Changing an antibody Fv against an ArsD family protein

The target was the arsenic metallochaperone ArsD family protein from Carnobacterium divergens.

Target sequence: MINIVYYIHEDDRVIEESINFLAFQTINNSDYQKNYTILKNEKFKTSIKYINLKNIDVINKNIKELIKKEKNCLPMVTINDNLFCKKRILTIKELSKLLDIGFNIQEQEDF

Starting Fv, numbered sequentially along each chain: VH: EVQLEESGPELVRPGTSVKISCKASGYTFTRYSIGWVKQRPGHGFEWIGDIIPGNGRTTNNEKFRGKAILTADTSSSTAYMQLSSLTSEDSAVYFCARNDRVQPMLDYWGQGTSVTVSS VL: DIVLTQAAFSNPVTLGASASISCRSSKSLLNSNGYAFVYWYLQKPGQSPQLLIYQALFRFSGAPDRFSGSGSGTDFTLRISRVEAEDVGVYYCAQGVELPLTFGGGTKLEIK

Folding the sequences together gives this model.
């Protein structure tokens, strides 16, 4: 089972307005994940952790240490508790390959 | 709850213009586009185009080039479609619908606006 | 433009029976990565369309589980198990693989 976690600064509007974030929000949905399980006989989990001063101490110890060790390391993505990337989120192509799912962006050339 | 509320019916003369509004609520207006669709008996549904409210960019069906102009006002969460140079061919029900930006999926629709062009 | 073809009427069904509605496309509805972009809508009398199925197979939020999609390439089917009186209306397929977005002509569900 694939578990994808995004760690994002609470006020990061650039990330939240990006097309890659919109793609993640499409799959960060219980009905979508239920459909995925029925159709592929597999499960995945997603979550978004918005990082602020109040919640830094309740997140995973390894992630907390990475945030303390490197200034401006957010956003970060873990897959099954392993750091996959930092200073960015997954692209649409990465999401599509990871989960074997399709996107079709009508506002861009490869449409 | 996602809702799209369209403006009321229009009875207009040929050669005039009409502007239909579509007020969105229950979701983050700038995260989806608004699509516009025409429905007539015998022609089914025809996609007119989409607008991304946050930046005003449109994607238009060439069939409606020069006929329909799409705009949006993010402060009121309202999209607009202006139809110009009206003829009897423009008499239809016009729907706005919320469209997913990462896949074409018109998921929630307005109630439709009837436009009747008569002499 | 991609043309989607539907029969104007379904085979009549009794309440509680199953119905099938077909959609045939003039070209493949798979994108370059092999994913289908086909949608099914129901327009009940006097109402706006409601989305039932997206990406050929996925049931939209709130759509009853008696609706399911199938097919690939150019031929797609909407199945309705245990048809209810509230299922009366016109069913449209639509494609999202290329612009302009296009719809089938609609299939009216008949209950006998």
């Amino acid at each position: 089972m694939i578990n994808i976690v995004y760690y994002i600064h609470e006020d990061d509007r650039v990330i939240e307005e990006s097309i890659n974030f919109l793609a993640f929000q499409t799959i960060n949905n219980s009905d979508y994940q239920k459909n995925y399980t029925i159709l592929k006989n597999e499960k995945f989990k997603t979550s978004i952790k918005y990082i602020n001063l109040k919640n830094i101490d309740v997140i995973n110890k390894n992630i907390k240490e990475l945030i303390k060790k490197e200034k401006n390391c957010l956003p970060m993505v873990t897959i099954n508790d392993n750091l996959f990337c930092k200073k960015r989120i997954l692209t649409i192509k990465e999401l599509s390959k990871l989960l074997d799912i399709g996107f079709n962006i009508q506002e861009q050339e490869d449409f | 709850e996602v809702q799209l509320e369209e403006s009321g019916p229009e009875l207009v003369r040929p050669g005039t213009s009409v502007k239909i509004s579509c007020k969105a609520s229950g979701y983050t207006f700038t995260r989806y586009s608004i699509g516009w669709v025409k429905q007539r008996p015998g022609h089914g549904f025809e996609w007119i185009g989409d607008i991304i409210p946050g930046n005003g960019r449109t994607t238009n069906n060439e069939k409606f080039r020069g006929k329909a102009i799409l705009t949006a006002d993010t402060s009121s969460s309202t999209a607009y479609m202006q139809l110009s140079s009206l003829t009897s061919e423009d008499s239809a029900v016009y729907f706005c619908a919320r469209n997913d930006r990462v896949q074409p999926m018109l998921d929630y629709w307005g109630q439709g606006t009837s436009v009747t062009v008569s002499s | 433009d991609i043309v989607l073809t539907q029969a104007a009427f379904s085979n009549p069904v009794t309440l509680g029976a199953s119905a099938s509605i077909s959609c045939r496309s003039s070209k493949s509805l798979l994108n370059s990565n092999g994913y289908a972009f086909v949608y099914w809508y129901l327009q009940k009398p006097g109402q706006s369309p409601q989305l039932l199925i997206y990406q050929a197979l996925f049931r939209f939020s709130g759509a009853p589980d008696r609706f399911s999609g199938s097919g690939s390439g150019t031929d797609f089917t909407l199945r309705i198990s245990r048809v209810e009186a509230e299922d009366v209306g016109v069913y449209y397929c639509a494609q999202g693989v290329e612009l302009p977005l296009t719809f089938g002509g609609g299939t009216k569900l008949e209950i006998k």

All structures and binding effects here were predicted from computer-generated interfaces, and none was measured.

1. In the presence of heavy P104L, predicted binding to the target appeared greatly diminished. The proline, in CDR-H3, had rested against target N104 and Q106, and with leucine the complex could not be modelled reliably. Both target residues carry polar amides, so a larger, greasy side chain may have been a poor neighbor for them. The starting design remained the running best.

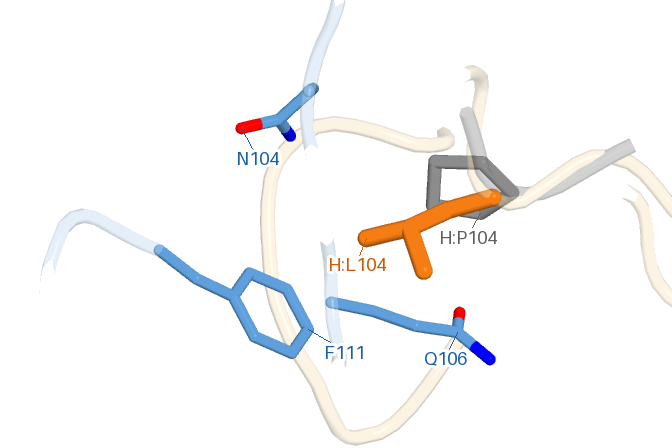
Heavy P104L laid onto the earlier design's pose near target N104, Q106 and F111, with the old side chain gray, the new one orange and target residues blue. In every panel, a dashed line is a polar contact in that particular model; some don't hold up in repeat predictions, and the text doesn't count them.

2. The heavy R31F variant seemed, by prediction, to bind more strongly than the running best, and took its place. This CDR-H1 arginine had lain against target L22 and hydrogen-bonded to target Q25. Phenylalanine gave up the hydrogen bond but kept the L22 contact. A nonpolar ring was plausibly a better partner for leucine than a flexible, charged side chain that prefers to stay in water.

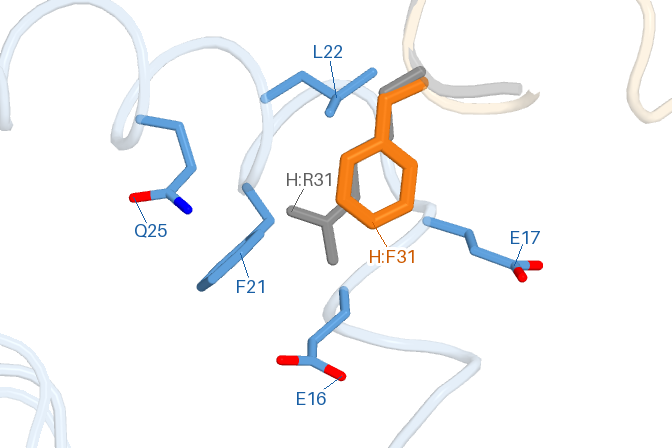
Heavy R31F with target E16, E17, F21, L22 and Q25.

3. For light G96A with light E98W, the computed verdict was strongly destabilizing for binding, and neither change was kept. In CDR-L3, the backbone of G96 had hydrogen-bonded to target N104 and Q106, while E98 only grazed Q106. The mutant gave no trustworthy binding mode. Alanine keeps the same backbone groups but cannot adopt every conformation open to glycine, and tryptophan needs far more room than glutamate. Either could have been responsible.

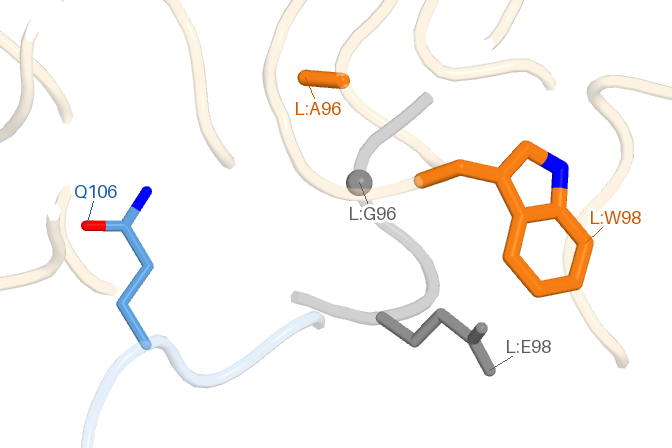
Light G96A and light E98W with target Q106.

4. Heavy T58S was predicted to be roughly neutral for binding relative to the running best, which stayed as it was. The CDR-H2 threonine had only brushed target Q108, and serine made similarly faint contact with target Q108 and D110. The change removed a methyl group and kept the hydroxyl, which apparently mattered little at the rim of the interface.

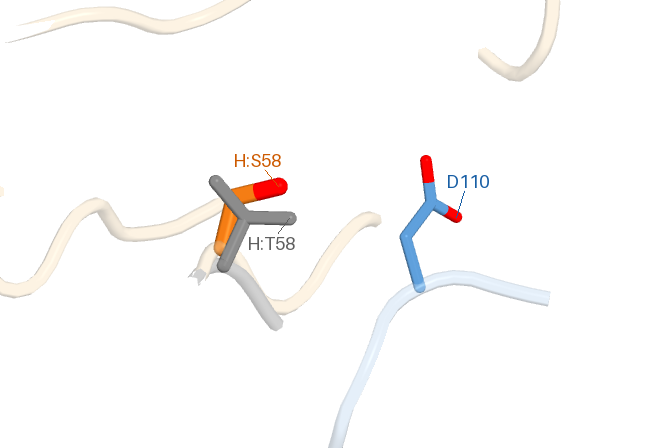
Heavy T58S with target D110.

5. With heavy V102P, modelled binding appeared much weaker, and the valine stayed. That CDR-H3 residue had two jobs: its side chain nestled among target I19, L22, A23 and F103, and its backbone hydrogen-bonded to the backbone of target N104. The proline mutant could not be placed on the target with any certainty. Proline has no backbone NH and restricts the shape of a loop, so it may have spoiled the backbone pairing and the hydrophobic fit together.

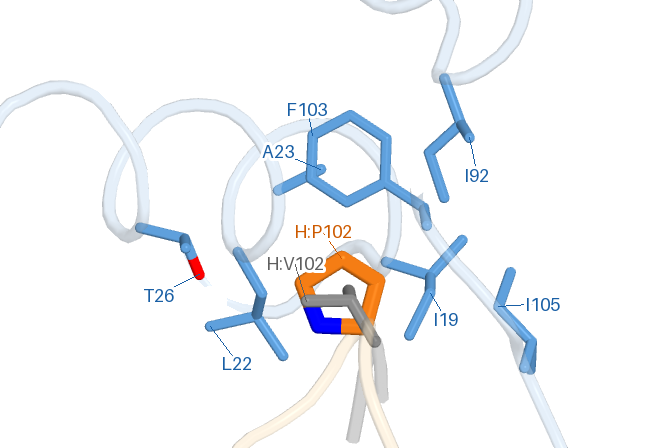
Heavy V102P laid onto the earlier design's pose, with target residues including I19, L22, A23 and F103.

6. The variant carrying light Y35M and light F37L was predicted to bind far less strongly than the running best and was dropped. These CDR-L1 rings had covered the target loop from D100 to N104. Y35 lay along target D100, I101 and G102, hydrogen-bonding to D100 and the I101 backbone, while F37 lay over target G102, F103 and N104. No dependable complex emerged for the mutant. Methionine and leucine are hydrophobic too, but offer neither a flat face nor a hydroxyl. That probably mattered, though the cost could not be divided between the two changes.

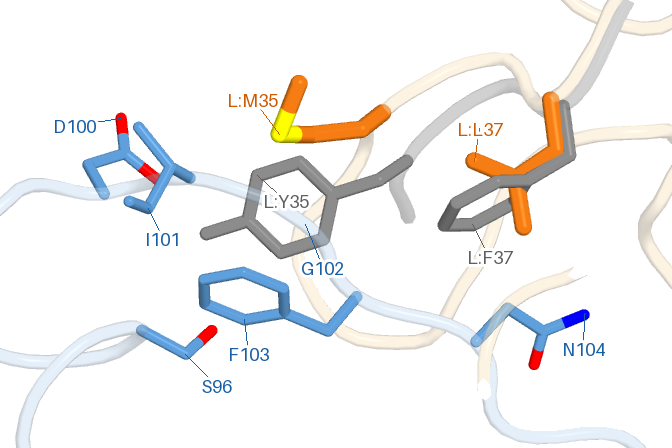
Light Y35M and light F37L laid onto the earlier design's pose, with target S96 and D100 through N104.

7. The prediction for heavy R57W was a large destabilization of binding, so arginine was retained. From CDR-H2 it had reached target E109, lying against it and forming a salt bridge. With tryptophan, the model did not settle on a credible arrangement. The target's tail is rich in acidic residues, and a rigid, neutral ring presumably suited it less well than a long, positive side chain.

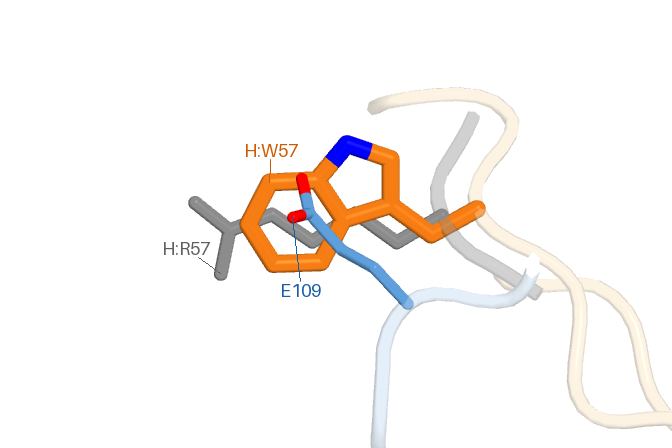
Heavy R57W with target E109.

8. Heavy I52L together with heavy P104N was expected to benefit binding, and this mutant became the running best. In CDR-H2, I52 had leaned on target E107, whereas leucine only skimmed target Q108. Heavy N104 kept the proline's contacts with target N104 and Q106, and added a backbone-to-backbone hydrogen bond with the former and a hydrogen bond to the latter. Nearby contacts also shifted: heavy F31 moved from target L22 to E16 and E17, and heavy Y32 took over L22. Heavy R101 lost its salt bridge with target E107, and heavy T59 lost a hydrogen bond to the target Q108 backbone. Asparagine's amide could explain why this mutant fared better than heavy P104L, since both replacements removed the proline ring. Still, neither change was tried alone, so the gain belonged to the pair.

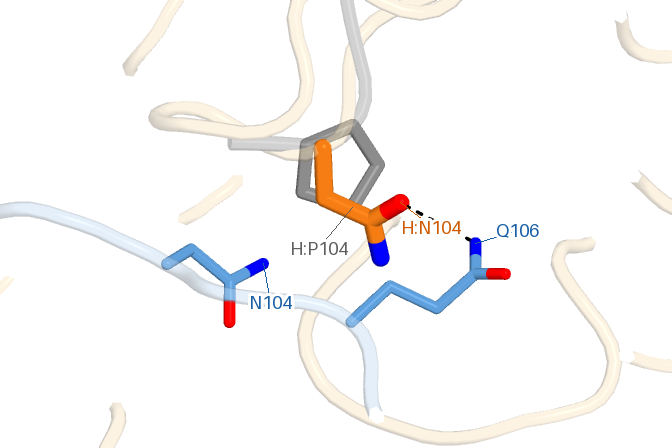
Heavy P104N with target N104 and Q106.

9. In the presence of heavy N99A, computed binding appeared sharply reduced, and the change was discarded. This CDR-H3 asparagine had made only marginal contact with target Q106. Alanine made no consistent contact, and the Fv sat differently on the target. So small a lost contact did not explain so large an effect. The asparagine may have helped hold the loop in shape.

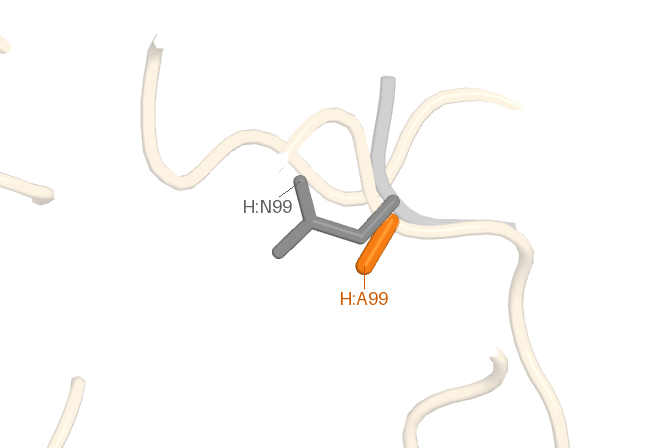
Heavy N99A, with the old binder laid onto the new pose and no target residue close enough to be drawn.

10. It seemed from the modelling that the variant with heavy F31Y and light S61D bound less strongly than the running best, so neither change went forward. Tyrosine lay against target E16 and E17 just as phenylalanine had. Light S61, in CDR-L2, had touched and hydrogen-bonded to target D31. Aspartate kept the contact but lost the bond, and put two negative charges side by side. Light F37 picked up a contact with target G102. Charge repulsion was the likelier cause of the decline, although the tyrosine was not tested separately.

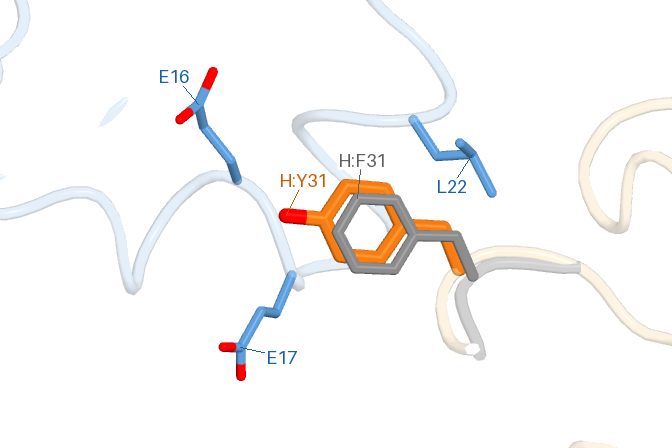
Heavy F31Y with target E16, E17 and L22.

11. Heavy V102F was computed to be severely destabilizing for binding and was not adopted. By then the valine was surrounded by target I19, L22, A23, T26 and I105, with its backbone still paired to target N104. Phenylalanine left the binding mode unresolved. The pocket was largely hydrophobic, but a ring was probably too big for it. Together with the proline result, this suggested a need for both a compact side chain and an ordinary backbone.

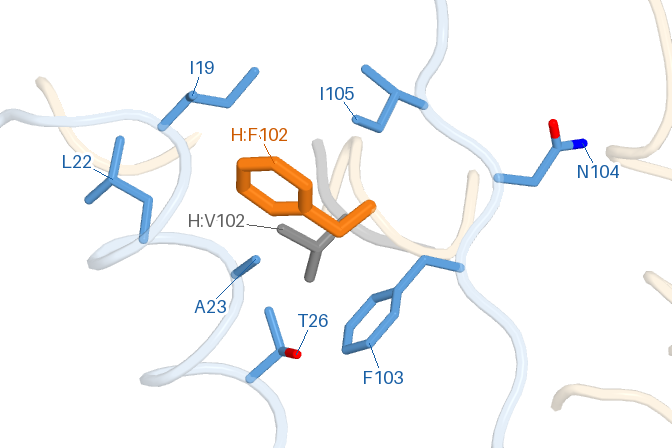
Heavy V102F with target residues including I19, L22, A23, T26 and I105.

12. Relative to the running best, heavy R101N was predicted to be very detrimental to binding, and the arginine stayed. Although this CDR-H3 residue no longer formed its salt bridge, it still lay across target I19 and L22. The asparagine mutant yielded no convincing complex. Arginine's long stem can act as a hydrophobic surface, and short, polar asparagine probably could not cover the same patch of helix.

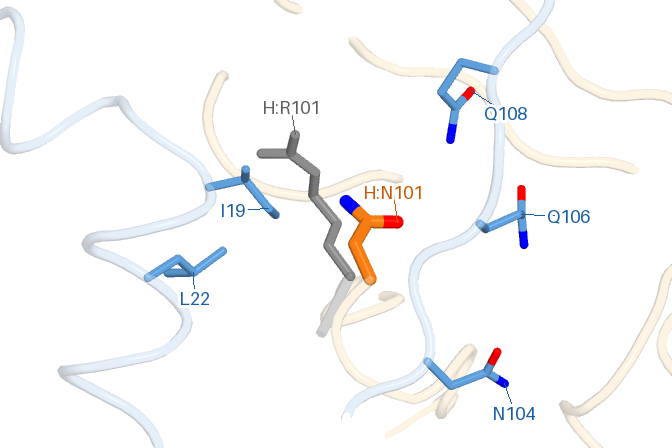
Heavy R101N laid onto the earlier design's pose, with target I19, L22, N104, Q106 and Q108.

13. With heavy Q103F, predicted binding appeared enhanced, and the mutant became the running best. The CDR-H3 glutamine had hydrogen-bonded to the backbone of target G102. Phenylalanine instead fitted against target T26, Y32, I101, G102 and F103, spanning the helical surface and the adjoining loop. Heavy V102 traded target I19 and I105 for target F103, light Y54 gained contact with target Y32, and heavy F31 let go of target E16. Filling this partly aromatic hollow was apparently worth more than the lost hydrogen bond.

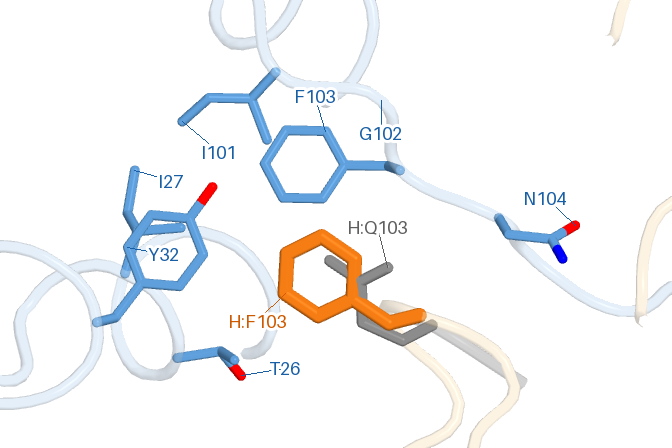
Heavy Q103F with target residues including T26, Y32, I101, G102 and F103.

14. The light S61L variant was modelled as binding much less strongly than the running best and was set aside. Serine's hydrogen bond to target D31 gave way to a glancing contact from leucine. Farther off, heavy D50 and T59 lost hydrogen bonds to target Q106, and heavy F103 lost touch with target I101. Neither leucine nor the aspartate tried earlier could donate a side-chain hydrogen bond to the carboxylate, which suggested that the small hydroxyl helped anchor this edge.

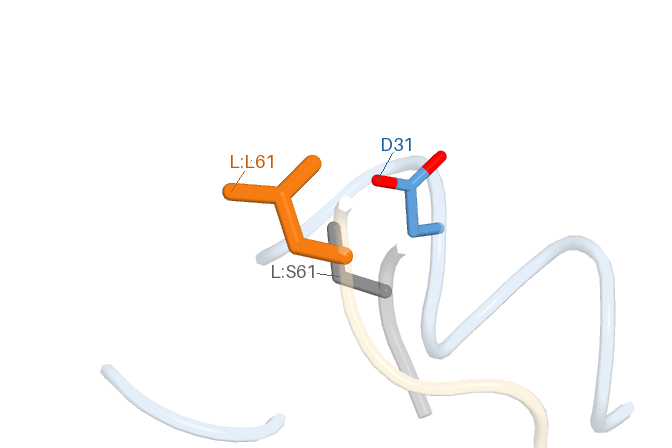
Light S61L with target D31.

15. For heavy L52V, the predicted verdict was destabilizing for binding, and leucine was kept. The leucine had no lasting contact with the target at this stage, and valine came only just within reach of target E107, so direct contacts explained little. Elsewhere, heavy T59 lost hydrogen bonds to target Q106 and Q108, and heavy N104 lost its backbone pairing with target N104, while light F37 gained contact with target G102. Leucine may have supported the surrounding loops in a way the shorter valine could not.

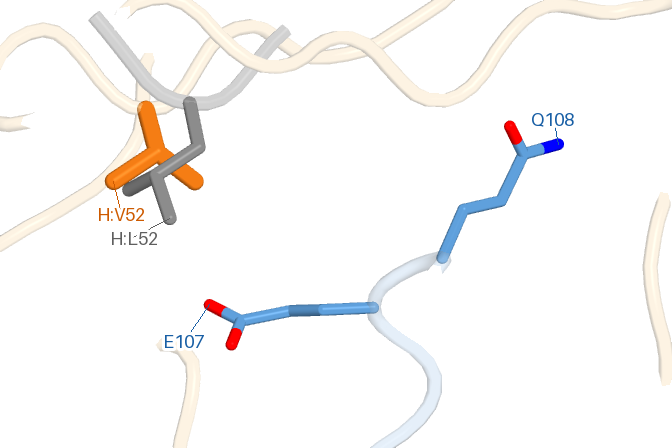
Heavy L52V with target E107 and Q108.

The overall best was mutant 13, carrying heavy R31F, I52L, Q103F and P104N with the light chain unchanged. Its interface was modelled with confidence, and it was predicted to bind far better than the starting Fv.

Final sequence: VH: EVQLEESGPELVRPGTSVKISCKASGYTFTFYSIGWVKQRPGHGFEWIGDILPGNGRTTNNEKFRGKAILTADTSSSTAYMQLSSLTSEDSAVYFCARNDRVFNMLDYWGQGTSVTVSS VL: DIVLTQAAFSNPVTLGASASISCRSSKSLLNSNGYAFVYWYLQKPGQSPQLLIYQALFRFSGAPDRFSGSGSGTDFTLRISRVEAEDVGVYYCAQGVELPLTFGGGTKLEIK

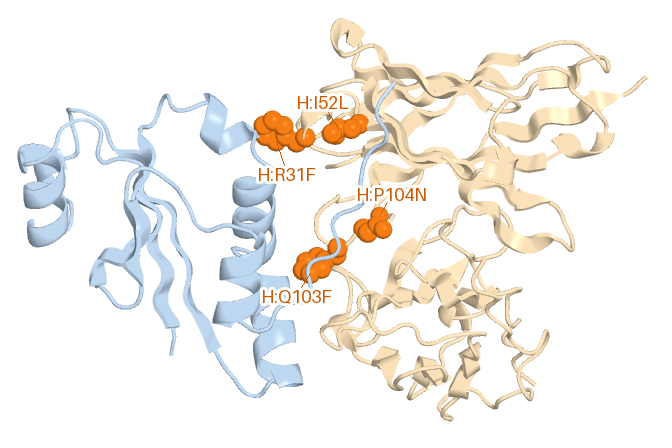
The whole final complex, with the target pale blue, the binder pale orange and side chains that differ from the start as orange spheres.

For this target, the predictions favored an interface centered on CDR-H3. That meant a long side chain at heavy 101 across target I19 and L22, a compact valine at heavy 102, and an aromatic ring at heavy 103 between target Y32 and F103. At heavy 104, the best design had asparagine hydrogen-bonding to target N104 and Q106, introduced alongside heavy L52. Phenylalanine was preferred to arginine at heavy 31.

Around that center, the predictions favored keeping the light Y35 and F37 rings over the target's D100 to N104 loop, a small hydrogen-bond donor at light 61 facing target D31, and heavy R57 near the acidic tail. Light F58 also lay against the target helix from Y32 to L39, though it was never varied.

The changes to avoid were proline or a bulky ring at heavy 102, leucine at heavy 104, a greasy or probably an acidic residue at light 61, and light G96A combined with E98W. Shortening heavy N99 or L52 also weakened predicted binding, so having little contact with the target did not make a position safe to change.